# Fitting an antibody to a DUF721 protein, side chain by side chain

How do you grip a surface that is greasy in one place and charged right beside it? This largely helical site on a DUF721 domain-containing protein from a Bacteroidota bacterium combines hydrophobic side chains, exposed backbone and lysines. A binder has to cover the first while finding polar partners for the other two.

Target sequence: MSDIKPLGKVLEDLLQMYRLKSKVNEVNLTRDWEAIVGPLIAKKTEKIVLKNGVLHITISSAPLKQELRYSKDQILSLIEERFGKGYVTGLEVH

Starting antibody Fv: VH: EVQLQESGPSLVKPSQTLSLTCSVTGDSITEGYWSWIRKFPGNKLEYMGYISKSGFKSYHPSLKSRISITRDTSKNQYYLQLNSVTTEDTATYYCARWDSPYWGQGTSVTVSS VL: DIVLTQSPATLSVTPGDSVSLSCRASQSVDDDLHWYQQKSHESPRLLIKYASERASGIPSRFSGSGSGTDFTLSINSVETEDFGMYFCQQIDTLAHTFGGGTKLEIK

In silico complex, binder last:
Amino acid sequence: MSDIKPLGKVLEDLLQMYRLKSKVNEVNLTRDWEAIVGPLIAKKTEKIVLKNGVLHITISSAPLKQELRYSKDQILSLIEERFGKGYVTGLEVH
Amino acid sequence: EVQLQESGPSLVKPSQTLSLTCSVTGDSITEGYWSWIRKFPGNKLEYMGYISKSGFKSYHPSLKSRISITRDTSKNQYYLQLNSVTTEDTATYYCARWDSPYWGQGTSVTVSS
Amino acid sequence: DIVLTQSPATLSVTPGDSVSLSCRASQSVDDDLHWYQQKSHESPRLLIKYASERASGIPSRFSGSGSGTDFTLSINSVETEDFGMYFCQQIDTLAHTFGGGTKLEIK
Repeated sequence: MSDIKPLGKVLEDLLQMYRLKSKVNEVNLTRDWEAIVGPLIAKKTEKIVLKNGVLHITISSAPLKQELRYSKDQILSLIEERFGKGYVTGLEVH
Repeated sequence: EVQLQESGPSLVKPSQTLSLTCSVTGDSITEGYWSWIRKFPGNKLEYMGYISKSGFKSYHPSLKSRISITRDTSKNQYYLQLNSVTTEDTATYYCARWDSPYWGQGTSVTVSS
Repeated sequence: DIVLTQSPATLSVTPGDSVSLSCRASQSVDDDLHWYQQKSHESPRLLIKYASERASGIPSRFSGSGSGTDFTLSINSVETEDFGMYFCQQIDTLAHTFGGGTKLEIK
């Protein structure tokens, strides 16, 4: 049995599904971060947030921030290999 | 019990490429972080780099232009390649599992004409 | 590179003594410091990770302390099997470095 929904309700449901998917993806990335980048980078990672498809990584070490920025393409490629295309669209180091 | 064993040449000529193999038994190399370390004459240790569970590679900046660490998961092996060696690369080379008690026995490599 | 200075270079003790080995970093490495033991003709063995966390299988007579620039490895009641070289390693950056080592020898 199918329900008929107003257009505004359908749009709200889609936005909620997107937010839930993004949060699940963030949890999975957080869980697997050490396995992806290794223990040093993981230990220095203070915060992992996935927002608008971009992974935001907060690093407590200033020299390590720069080293991580040089490794962006490698990290994005490994995330794609592990989770599939489109899981993240970019990486920002703070 | 995890065991690591280094293998490769004991003598390499300057300007050549040093290639070493670490054979791992007792665990899958996809379940750990695997590194190369070397010990120079005079007991100085130098960390060279690692490969993560996912295959992420990170190298010591002083070696970045001439080092490569790779793996073959089907053989449960990982490798060190060091290009353009000089006599200053003479050392005992160890493979090791990151932050654990599992190190190989080491292999002595001399760089000499 | 972050320089790690270990002192003393040599420490002569009798089994049963308690000792402290020093490692000083040229800049803060937070608690990102490991301690290793290497006996003659053996591979290095990880003793302490992250300044104070004992590695798996390491006896409780080994302990580590410190943060920032000053670190100490303590061995309570040295046993004959403890003689050898001890190295600290900083892992605060990708340019990991080791100290020059302290030799623990029998008096």

Structures and binding outcomes alike come from computation here, with no experiment behind them. HC and LC mark the antibody's heavy and light chains, each numbered sequentially rather than by an antibody scheme. A script picks the mutations, and each mutant is built from and compared with the running best, initially the starting design.

## 1. HC S52E and LC L94T

Q: What happens with HC S52E in CDR-H2 and LC L94T in CDR-L3?

A: The mutant comes out far behind in the prediction. HC S52 normally hydrogen-bonds to the backbone of target I36, while LC L94 rests against target L64 and E67. The mutant has no reliable bound structure. Glutamate is longer than serine and cannot donate the same bond, and threonine offers less greasy surface than leucine, so either could be responsible.

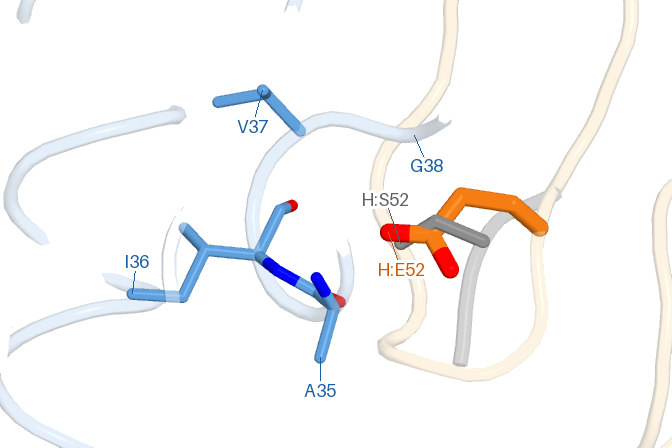
HC S52E near target A35, I36, V37 and G38, with the old side chain gray, the new one orange and the target's residues blue. Here and below, any dashes link polar atoms that lie close in one sampled model; only those that persist from model to model count as bonds in the text.

## 2. HC F56L and LC D92E

Q: How does HC F56L in CDR-H2 fare alongside LC D92E in CDR-L3?

A: In the prediction, this pair lands far behind. HC F56 nestles among target V37, I41, S71, Q74, I75 and L78, a mostly hydrophobic pocket, and LC D92 forms a salt bridge with target K44. Both mutations keep the general chemistry but alter the shape, and the model cannot place the antibody with confidence. This mutant alone cannot separate their effects.

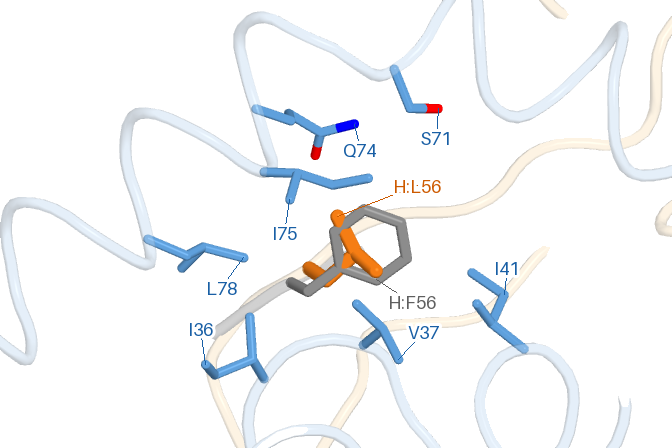
HC F56L with target V37, I41, Q74, I75 and L78.

## 3. HC Y33A and LC L94F

Q: What comes of combining HC Y33A in CDR-H1 with LC L94F?

A: It comes out behind in the prediction. HC Y33 hydrogen-bonds to the backbone of target E34 and covers target G38 and P39, whereas alanine keeps only the proline contact. LC F94 adds target L40 and I41 to the leucine's contacts, and HC W98 also reaches target L40. Losing the tyrosine may outweigh this extra packing, though the phenylalanine could carry its own cost.

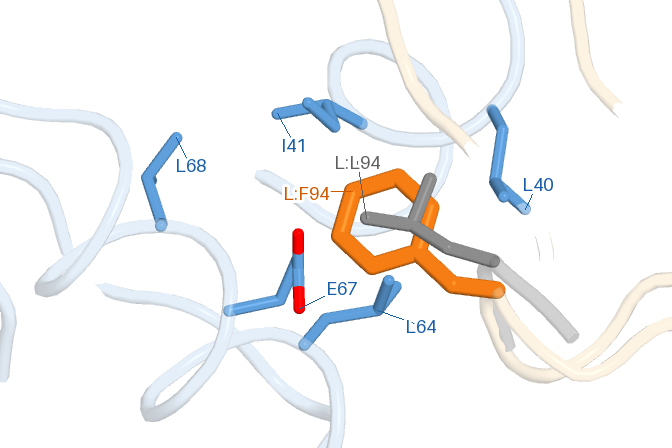
LC L94F beside target L40, I41, L64 and E67.

## 4. LC D31N

Q: What does LC D31N do in CDR-L1?

A: The prediction puts it level with the running best, which stays unchanged. The aspartate's salt bridge to target K43 becomes a hydrogen bond from the similarly sized, neutral asparagine. The charge seems dispensable here, perhaps because LC D32 also pairs with that lysine.

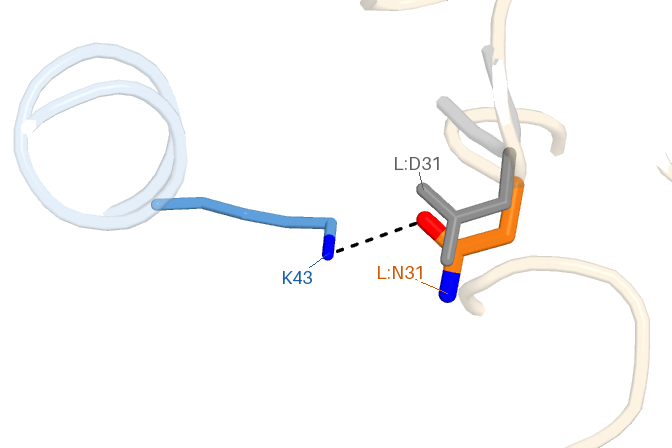
LC D31N and target K43.

## 5. HC F56H

Q: How does histidine do at the pocket, as HC F56H?

A: Far behind is where the prediction leaves it. The phenylalanine's packing gives way to an uncertain binding arrangement. Histidine is a flat ring too, but it is smaller, and its nitrogens need polar partners that the target's valine, isoleucines and leucine are unlikely to supply.

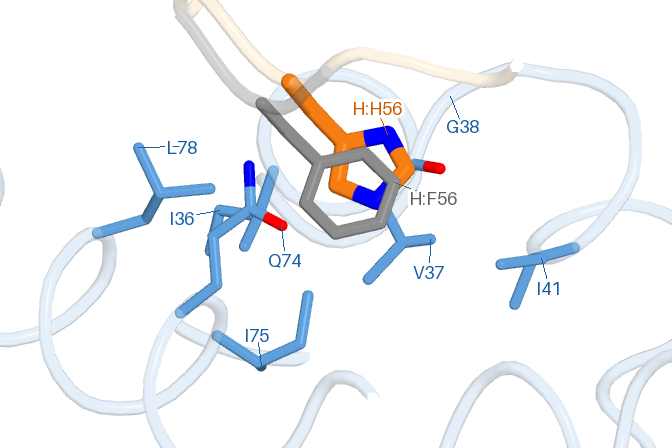
HC F56H among target V37, I41, Q74, I75 and L78.

## 6. HC F56S

Q: And serine, in HC F56S?

A: This mutant also comes out far behind in the prediction, with no dependable model of the complex. Replacing a benzene ring with a small hydroxyl group would probably leave the target's pocket unfilled and its hydrophobic walls uncovered.

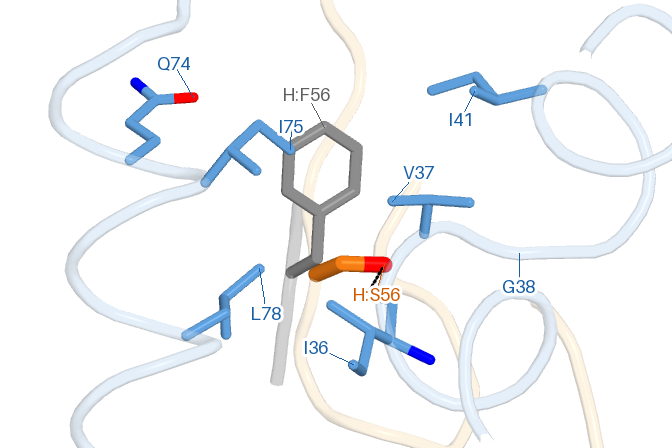
HC F56S with target V37, I41, I75 and L78.

## 7. LC D32R

Q: What follows from the charge reversal LC D32R in CDR-L1?

A: The mutant falls behind in the prediction. LC D32 forms salt bridges to both target K43 and K44, and with arginine the model finds no convincing way to dock. A bulky positive side chain facing two lysines plausibly turns attraction into repulsion.

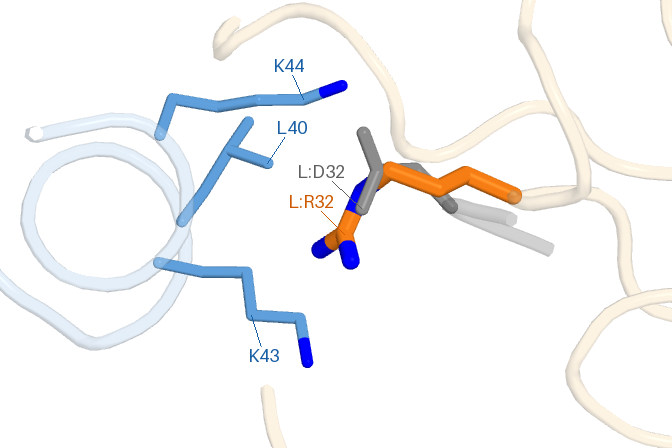
LC D32R near target L40, K43 and K44.

## 8. LC D31Q

Q: Where does LC D31Q leave the design?

A: It comes out about even in the prediction and is not kept. Glutamine gives up the salt bridge to target K43 and makes no lasting contact of its own, while HC Y50 picks up packing against target V37. Even a hydrogen bond from LC position 31 appears optional.

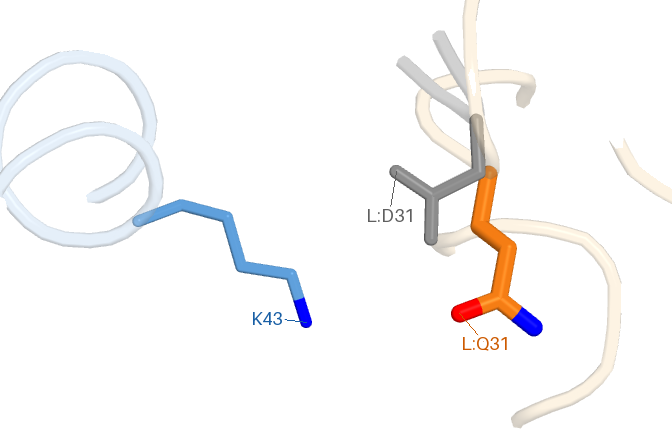
LC D31Q and target K43.

## 9. HC Y33L and LC D30L

Q: What about two leucines, HC Y33L and LC D30L, one in each chain's first CDR?

A: Together they come out behind in the prediction. Like alanine before it, HC L33 keeps target P39 but loses target G38 and the bond to the target E34 backbone. LC L30 only grazes target K44, where the aspartate makes a salt bridge. Two polar interactions disappear at once, so the cost cannot be assigned to either.

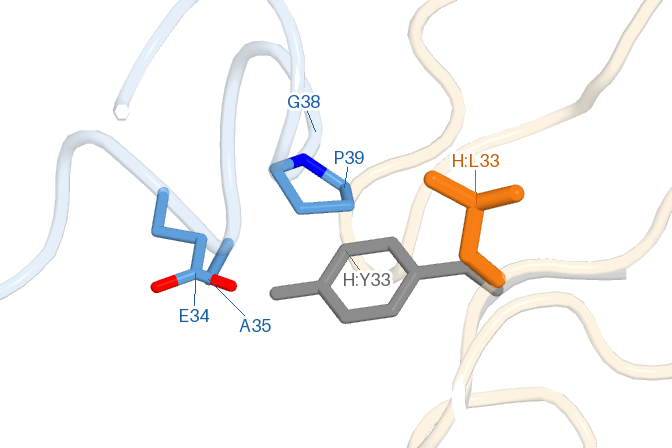
HC Y33L beside target E34, A35, G38 and P39.

## 10. HC F56L

Q: How does HC F56L behave on its own?

A: It trails far behind in the prediction, again without a trustworthy bound structure. This mutation is therefore enough to produce a setback like that of mutant 2. Leucine is hydrophobic, but its branched shape presumably cannot reproduce the broad, flat face that phenylalanine presents to the pocket.

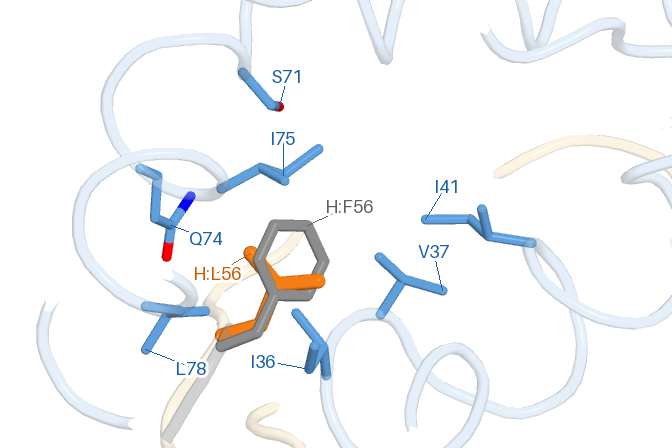
HC F56L among target I36, V37, I41, I75 and L78.

## 11. LC D31E

Q: What is the effect of LC D31E, a longer acid?

A: The prediction shows essentially no change, and the running best stands. Despite its charge, glutamate does not hold on to target K43, and HC Y50 again gains contact with target V37. With asparagine, glutamine and glutamate all level, this position seems to contribute little.

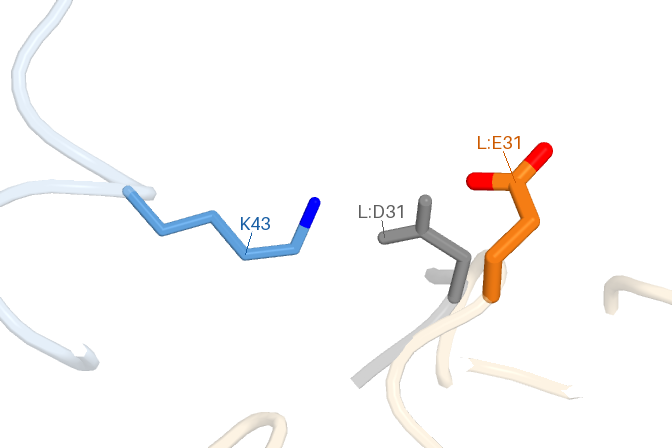
LC D31E and target K43.

## 12. HC F56R and LC D92E

Q: How does HC F56R fare when paired with LC D92E?

A: The prediction places the mutant far behind. Neither the pocket packing nor the LC salt bridge to target K44 can be followed, because the docking is too uncertain. Burying arginine's charge among hydrophobic residues is the likely problem, given the other HC F56 mutants, but the effect of LC D92E remains unresolved.

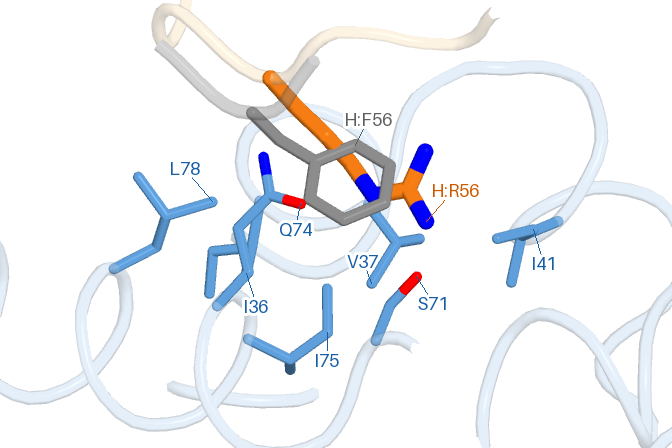
HC F56R with target V37, I41, S71, Q74, I75 and L78.

## 13. LC D92Y and LC L94I

Q: What do LC D92Y and LC L94I do together in CDR-L3?

A: They finish level in the prediction, so neither is carried forward. Tyrosine trades the salt bridge for glancing contact with target K44, S61 and L64. Isoleucine preserves the packing on target L64 and E67, and HC S58 gains a hydrogen bond to target E67. The lost salt bridge may matter little, or the other changes may compensate.

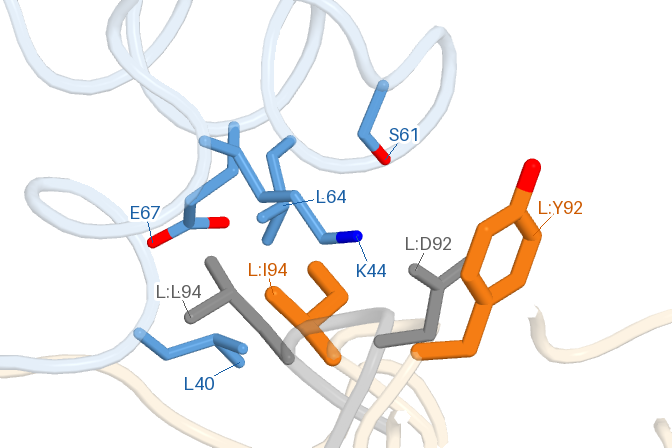
LC L94I and LC D92Y near target L40, K44, S61, L64 and E67.

## 14. HC F56W

Q: What happens with a larger ring, HC F56W?

A: It comes out behind in the prediction, though by less than the other replacements here. The bound arrangement is still uncertain. Tryptophan retains a broad aromatic face, which may soften the loss, but its double ring is probably too large for the space phenylalanine fills.

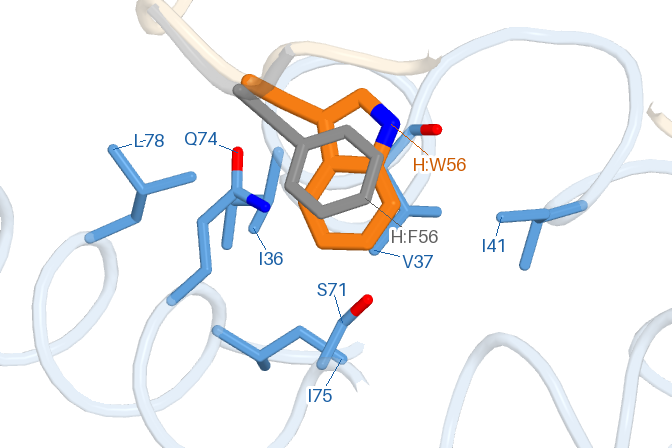
HC F56W among target V37, I41, Q74, I75 and L78.

## 15. LC D30E and LC I91V

Q: What results from LC D30E in CDR-L1 plus LC I91V in CDR-L3?

A: This mutant comes out ahead in the prediction and becomes the running best, carrying both mutations forward. Glutamate keeps the salt bridge to target K44, and valine, like isoleucine, only brushes target L40. HC Y50 gains packing on target V37, but that also occurs in two level mutants. The longer acid might meet the lysine more comfortably, yet the contacts do not explain the gain or show which mutation earns it.

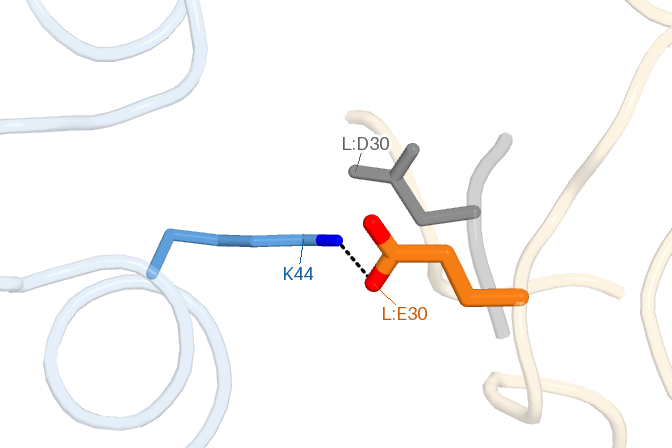
LC D30E and target K44.

## 16. HC S54A

Q: What does removing a hydroxyl with HC S54A do in CDR-H2?

A: The mutant moves ahead in the prediction and takes over as the running best. Serine's hydrogen bond to the target I36 backbone goes, but alanine keeps the packing on that residue and the backbone-to-backbone bond with target A35. Elsewhere, HC W98 gains target L40 and LC L94 gains target L40 and I41, while HC Y50 loses its packing on target V37 and LC H96 loses target L40. A small nonpolar side chain may suit this spot better and let the interface settle slightly differently.

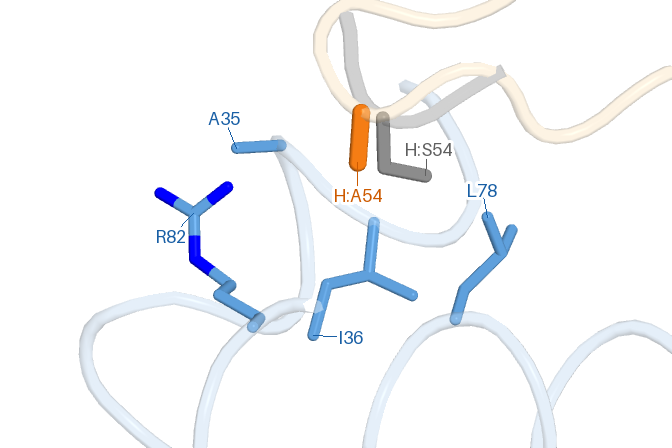
HC S54A near target A35, I36, L78 and R82.

## The resulting design

The overall best carries HC S54A, LC D30E and LC I91V. It comes out far ahead of the start in the prediction, with a confidently modelled interface.

Final sequence: VH: EVQLQESGPSLVKPSQTLSLTCSVTGDSITEGYWSWIRKFPGNKLEYMGYISKAGFKSYHPSLKSRISITRDTSKNQYYLQLNSVTTEDTATYYCARWDSPYWGQGTSVTVSS VL: DIVLTQSPATLSVTPGDSVSLSCRASQSVEDDLHWYQQKSHESPRLLIKYASERASGIPSRFSGSGSGTDFTLSINSVETEDFGMYFCQQVDTLAHTFGGGTKLEIK

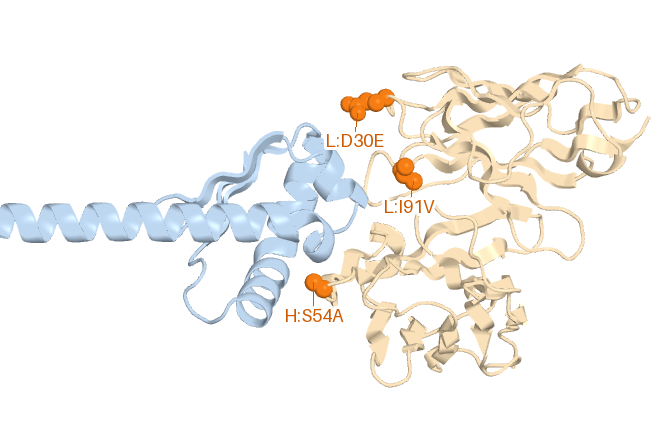
The whole final complex, with the target pale blue, the binder pale orange and side chains that differ from the start as orange spheres.

## What this target wants

Above all, the predictions favor phenylalanine at HC 56, in the pocket lined by target V37, I41, I75 and L78. Every smaller, larger or more polar replacement tried comes out behind.

Along target residues 34 to 37, the modelled interface relies on backbone hydrogen bonds, including those from HC Y33, Y50 and S52. Keeping HC Y33 and S52 looks prudent, although they are only ever changed alongside other residues. At HC 54, alanine is favored over serine. HC W98 and LC L94 supply hydrophobic cover for target P39, L40, I41 and L64.

Facing target K43 and K44, the predictions favor aspartate at LC 32 and glutamate at LC 30, the latter tested together with valine at LC 91. LC 31 accepts several polar side chains, and LC 92 can lose its charge in at least one combination. The main things to avoid are reshaping the pocket's ring, stripping away the side chains that bond to the target's backbone at HC 33 and 52, and pointing a positive charge at the lysine pair.